Q: The target is the CRISPR-associated protein Cas2 from Hyphomicrobiales, with this sequence: MAIYIVTYDLNTPGKDYKDLLAAIRKYTYCHALKSAFFVDSAQTAQQIRDTLMKLIDGNDSLYVMRLTGEWGSNRQMPCSAWLNDGRKF

The starting minibinder is: SNFFSSSSMKIIRLYLQQFLSLLKNGASDDVISDQKIDVDDNAYNAAKSGKISKKDKQRVVDVLKEVYEAFQKGDTKKAIAILEKFINQ

A: All structures and binding effects here are computed rather than measured, and they may be mistaken.

Q: What does V67A do? The binder's Val67, in helix 3, has no lasting contact with the target.

A: Predicted binding is about the same, so the starting design remains the baseline. Ala67 makes no contact either, and the lost bulk seems unimportant here.

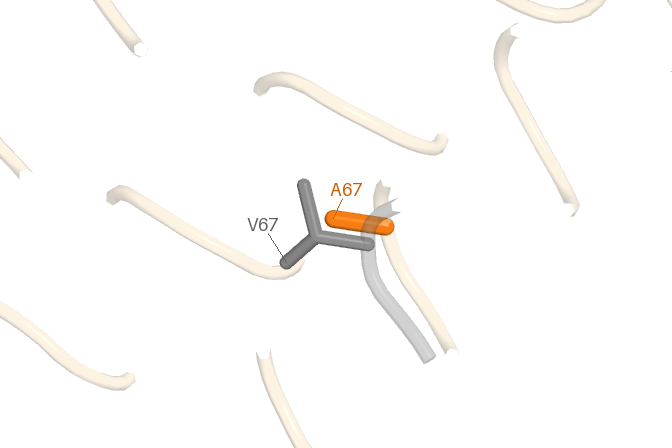
V67A, with no target residue near enough to draw; in close-ups the old side chain is gray, the new one orange and target residues blue. Here and below, any dashes link polar atoms that lie close in one sampled model; only those that persist from model to model count as bonds in the text.

Q: And Q18N? Gln18, in the binder's helix 1, rests against the target's Pro78.

A: This variant is predicted to bind more weakly and is dropped. Asn18 still meets Pro78, but with one methylene less it may cover the proline ring less well.

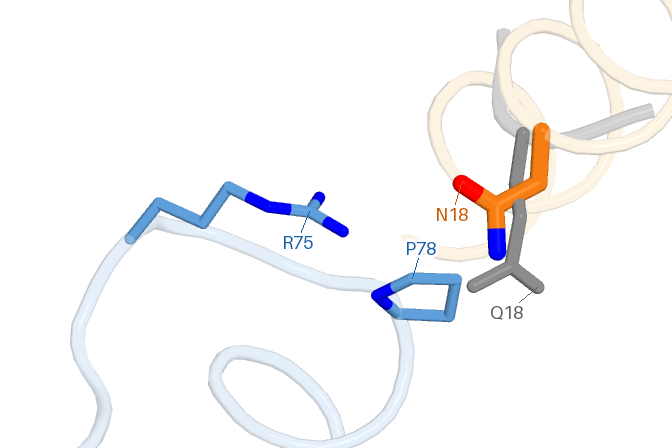
Q18N beside the target's Arg75 and Pro78.

Q: I87L changes a residue in the binder's helix 4 that has no steady hold on the target. Does it matter?

A: Predicted binding hardly moves, and Ile87 stays. Leucine also makes no lasting contact, and probably serves as a similarly sized hydrophobic substitute.

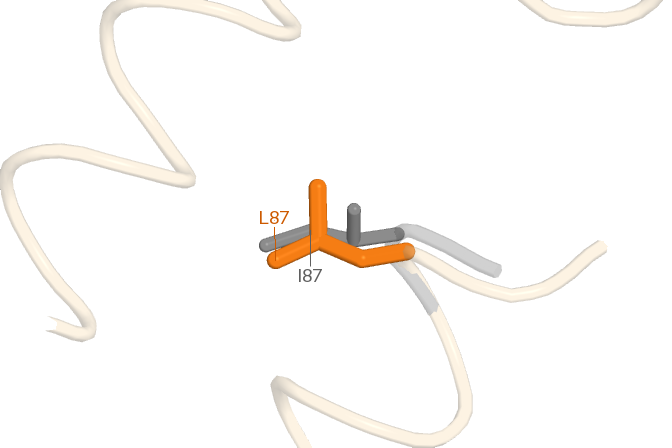
I87L, with no target residue close enough to show.

Q: What about L14I? The binder's Leu14, in helix 1, lies against the target's Gln76 and Pro78.

A: The prediction is weaker binding, so Leu14 is kept. Ile14 touches Pro78 and the target's Met77 instead of Gln76. Isoleucine branches right beside the backbone, which may fit this surface, and the helix, less well.

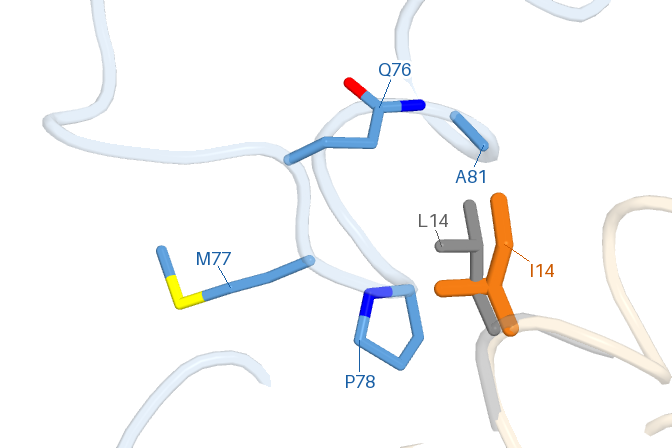
L14I with the target's Gln76, Met77, Pro78 and Ala81.

Q: How does L14V fare at that same contact with Gln76 and Pro78?

A: It too is predicted to bind more weakly than the baseline. Val14 makes the same shift to Met77 and Pro78, suggesting that hydrophobicity alone is not enough without leucine's shape.

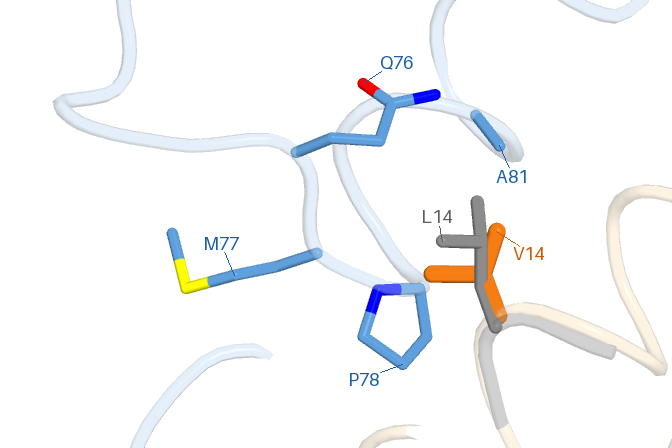
L14V near the target's Gln76, Met77, Pro78 and Ala81.

Q: In helix 2, the binder's Asp38 forms a salt bridge with the target's Arg25, hydrogen-bonds to its Tyr29 and His31, and leans on His31. What happens with D38E?

A: The variant is predicted to bind far more weakly and is discarded. It has no reliable placement on the target. Glutamate keeps the charge, but its extra length probably carries the carboxylate past the spot where these partners converge.

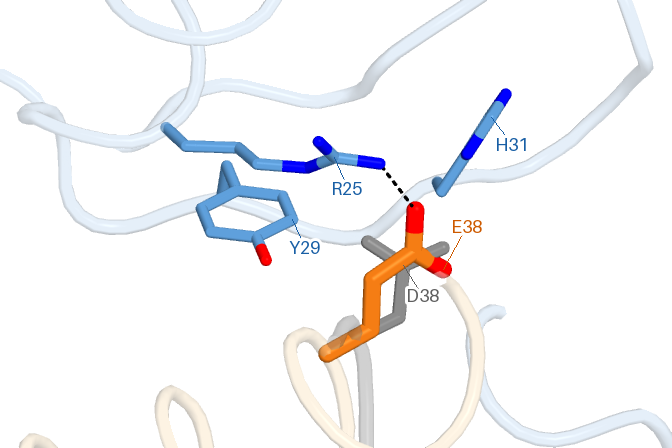
D38E with the target's Arg25, Tyr29 and His31.

Q: And N45Q? Asn45, also in the binder's helix 2, has no consistent contact with the target.

A: This one is predicted to bind more tightly and becomes the baseline. Gln45 rests against the target's Thr28. The added methylene likely lets it reach a loop that asparagine falls short of.

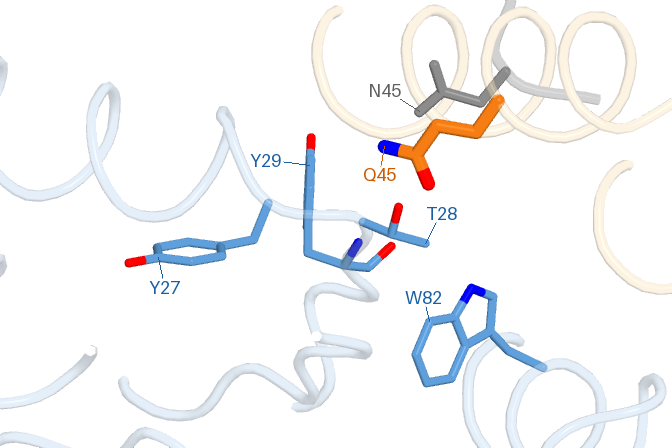
N45Q alongside the target's Tyr27, Thr28, Tyr29 and Trp82.

Q: What does L14E do to the binder's leucine that meets the target's Gln76 and Pro78?

A: Much weaker binding is predicted, and Leu14 stays. The complex has no dependable arrangement. Pressing a carboxylate against a largely nonpolar patch would probably strip away its water with little in return.

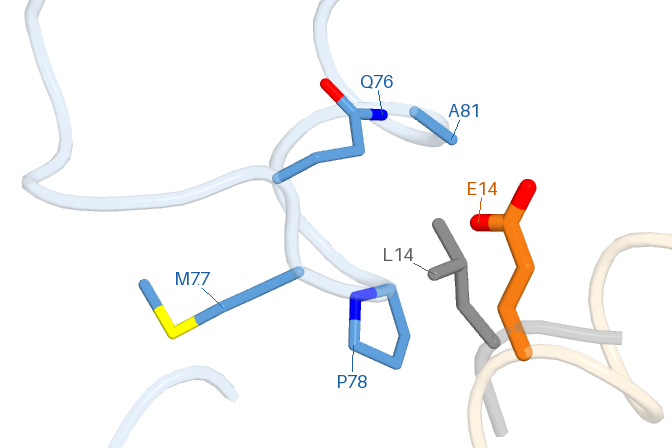
L14E beside the target's Gln76, Met77, Pro78 and Ala81.

Q: The binder's Ser7, in helix 1, hydrogen-bonds to the target's Asp85. What comes of S7A?

A: Predicted binding is essentially unchanged, and the baseline keeps its serine. Ala7 only grazes Asp85. The hydrogen bond may be worth little because water can replace it.

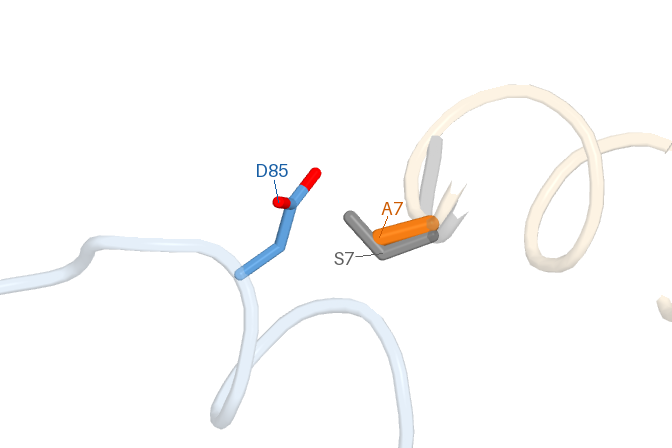
S7A next to the target's Asp85.

Q: What about D38V, at the binder's aspartate that engages the target's Arg25, Tyr29 and His31?

A: It is predicted to bind much more weakly and is set aside. No trustworthy binding mode emerges. Valine's side chain can form neither a salt bridge nor hydrogen bonds, which likely leaves this polar cluster unsatisfied.

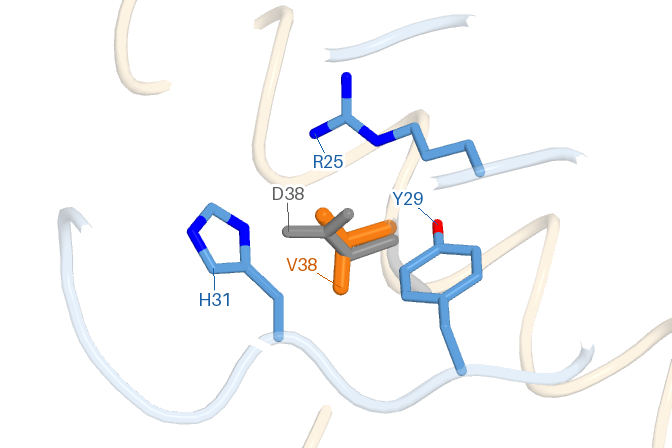
D38V laid onto the earlier design's pose, with the target's Arg25, Tyr29 and His31.

Q: Q18F puts an aromatic ring where the binder's glutamine touches the target's Pro78. What follows?

A: Binding is expected to weaken, so Gln18 remains. Phe18 holds no steady contact with the target. Aromatic rings often stack well on proline, but this one apparently cannot settle there.

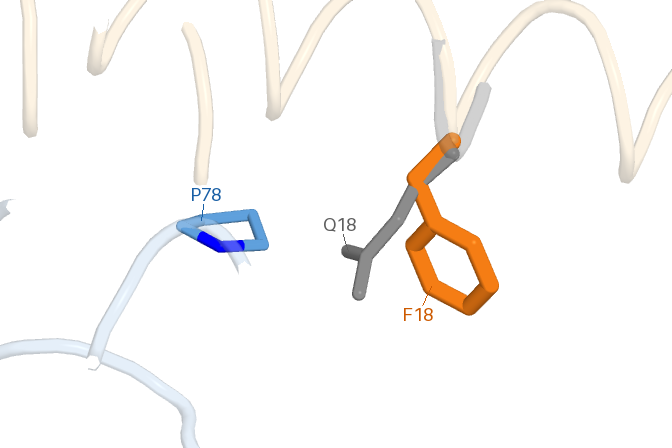
Q18F near the target's Pro78.

Q: And L14T, where the binder's leucine sits against the target's Gln76 and Pro78?

A: This variant is predicted to bind far more weakly and is not kept. Its position on the target is uncertain. Threonine resembles valine in shape but carries a hydroxyl, so polarity probably adds to the cost of a poor fit.

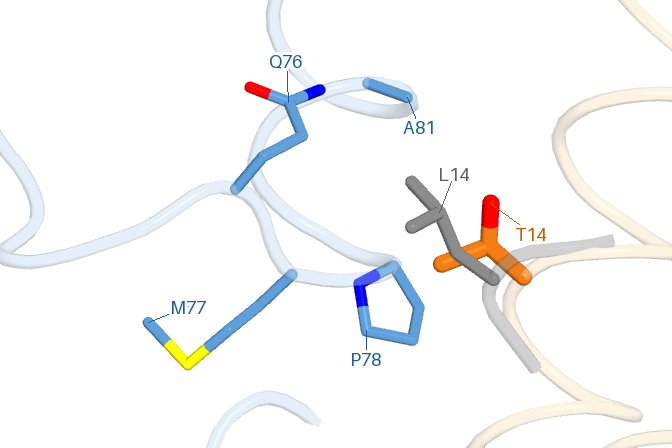
L14T with the target's Gln76, Met77, Pro78 and Ala81.

Q: What does I12A do? Ile12 belongs to the binder's helix 1 and has no regular contact with the target.

A: Tighter binding is predicted, and I12A joins N45Q in the baseline. Ala12 makes no steady contact either, and the binder's Lys51 loses its salt bridge with the target's Asp85, so the contacts do not explain the gain. Alanine's preference for helices might contribute.

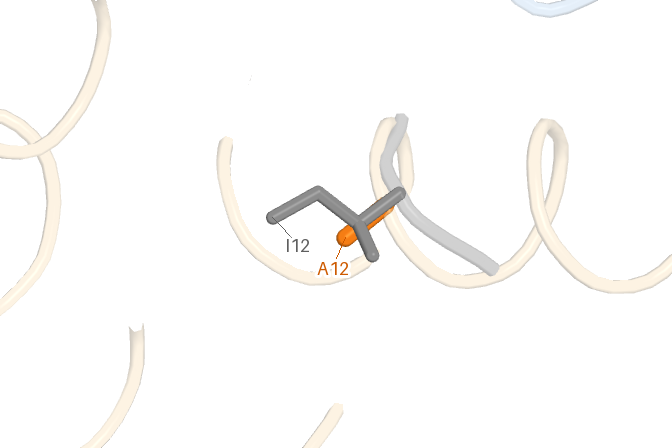
I12A, with no target residue within drawing range.

Q: How about Q18E, which puts a charge on the binder residue lying against the target's Pro78?

A: It is predicted to bind about as tightly as the baseline, which keeps Gln18. Glu18 preserves the Pro78 contact. Glutamate has glutamine's length and nearly its shape, which seem to matter more here than charge.

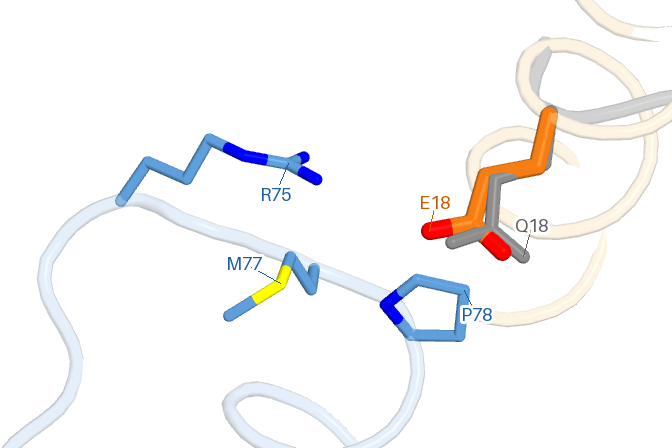
Q18E beside the target's Arg75, Met77 and Pro78.

Q: What happens with D38I, given the bonds from the binder's Asp38 to the target's Arg25, Tyr29 and His31?

A: The variant is predicted to bind far more weakly, and Asp38 stays. Ile38 lies against the target's His31 and Leu33, without the polar bonds. The binder's Asp34 now touches and forms a salt bridge with the target's Lys34. The binder's Ile11 gains the target's Pro78 but loses its Asp85, and the binder's Ser7 and Ser8 lose their hydrogen bonds to Asp85. The whole binder seems to slip without its aspartate anchor.

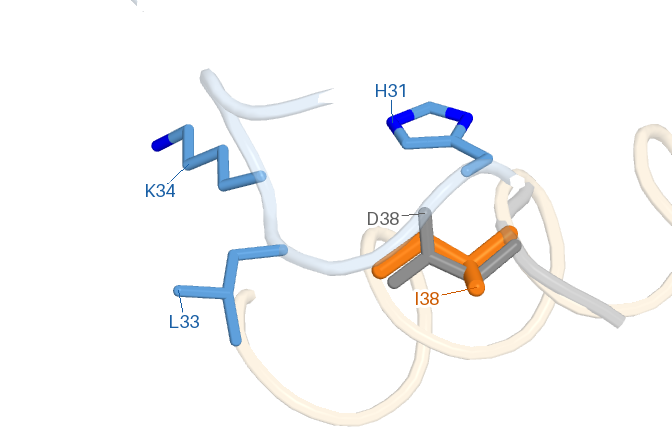
D38I with the old binder laid onto the new pose, showing the target's His31, Leu33 and Lys34.

Q: The binder's Asp41, in helix 2, both touches and hydrogen-bonds to the target's Tyr29. What does D41N do?

A: No real change in binding is predicted, so Asp41 is retained. Asn41 keeps both interactions, suggesting that the charge is dispensable. The binder's Asp38 also comes against Tyr29, and its Gln45 hydrogen-bonds to the backbone of the target's Tyr27, with no evident net benefit.

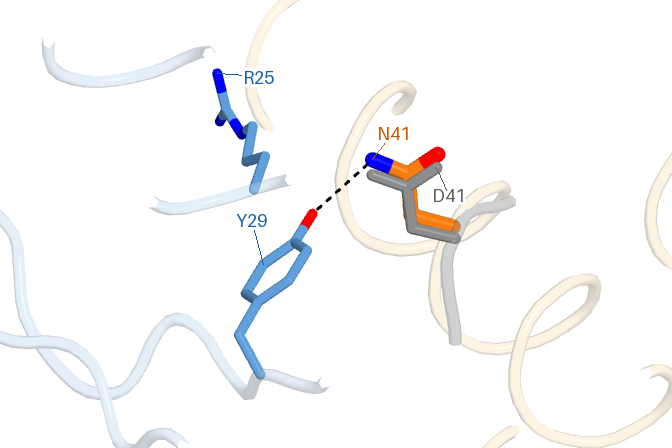
D41N with the target's Arg25 and Tyr29.

Q: And Y15L? In the baseline, Tyr15 of the binder's helix 1 presses against the target's Pro78.

A: Far weaker binding is predicted, and the replacement is dropped. The variant cannot be placed on the target with confidence. Leucine is hydrophobic but lacks tyrosine's flat ring, reach and hydroxyl, any of which may be needed here.

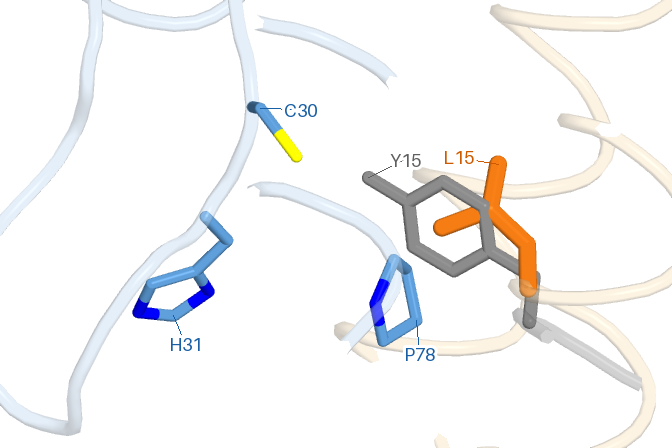
Y15L near the target's Cys30, His31 and Pro78.

Q: What about Q18L, a nonpolar replacement for the binder's glutamine on the target's Pro78?

A: It is predicted to bind more weakly, leaving the baseline as it is. Leu18 loses steady contact with the target, as phenylalanine does. The position seems to suit a long, slender side chain with a polar tip.

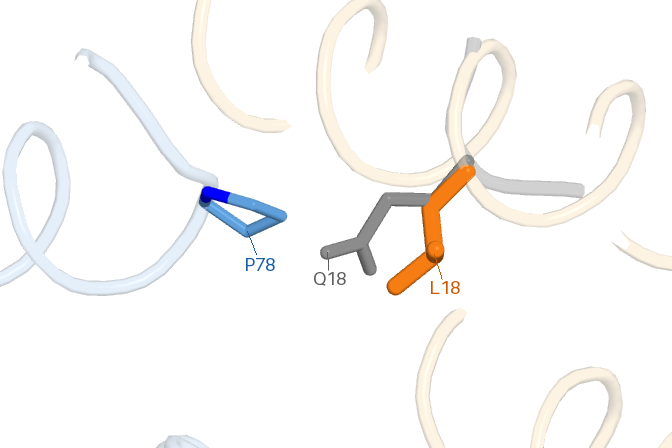
Q18L next to the target's Pro78.

Q: The binder's Ile11, in helix 1, nestles against the target's Ala81, Trp82 and Asp85. How does I11V fare?

A: This variant is predicted to bind more tightly and becomes the baseline. Val11 keeps Ala81 and Trp82 but leaves Asp85. The binder's Tyr15 gains contact with the target's Cys30, and its Gln45 hydrogen-bonds to the backbone of the target's Tyr27. The smaller side chain may let both helices seat more snugly.

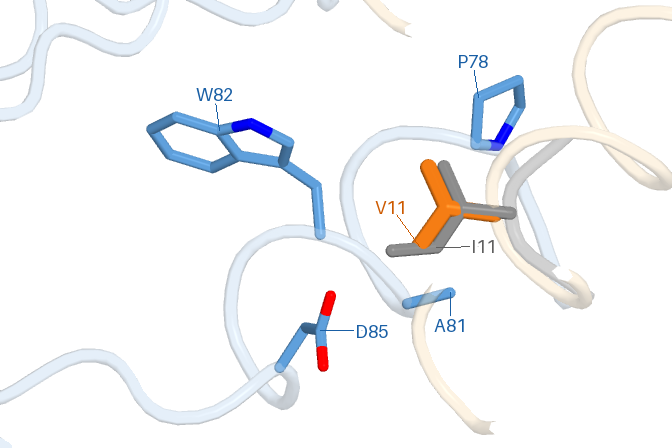
I11V with the target's Pro78, Ala81, Trp82 and Asp85.

Q: Which design is best overall?

A: The one carrying I11V/I12A/N45Q. It is predicted to bind far more tightly than the starting design, and its interface is modelled with confidence.

Its sequence is: SNFFSSSSMKVARLYLQQFLSLLKNGASDDVISDQKIDVDDNAYQAAKSGKISKKDKQRVVDVLKEVYEAFQKGDTKKAIAILEKFINQ

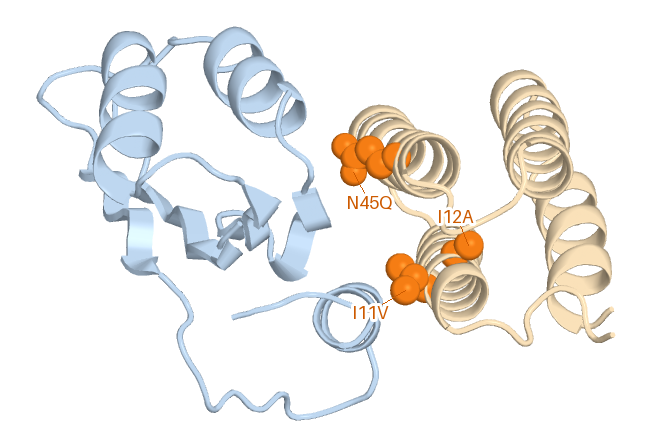
The whole final complex, with the target pale blue, the binder pale orange and side chains that differ from the start as orange spheres.

Q: What does this target want from a binder?

A: The predictions favor one helix covering the largely nonpolar patch around the target's Pro78 and another making polar bonds around its Tyr29.

In the binder's helix 1, they favor valine at 11 against the target's Ala81 and Trp82, and leucine at 14 against its Gln76, Met77 and Pro78. Tyrosine at 15 touches the target's Cys30 and Pro78 and hydrogen-bonds to its His31 backbone. Position 18 suits glutamine or glutamate over Pro78. Alanine is preferred to isoleucine at 12, for reasons that remain unclear.

In the binder's helix 2, they favor aspartate at 38, with the charge and length to engage the target's Arg25, Tyr29 and His31. Position 41 takes aspartate or asparagine to bond with Tyr29, and glutamine at 45 reaches the backbone of the target's Tyr27 and Tyr29. The binder's Ser7 hydroxyl appears optional, and the conservative changes at 67 and 87 make little difference.

The replacements to avoid, by these predictions, are shorter or hydrophobic ones at the binder's position 18 and beta-branched ones at 14. The largest predicted losses come from polar residues at 14, leucine at 15, and longer or nonpolar substitutes for Asp38.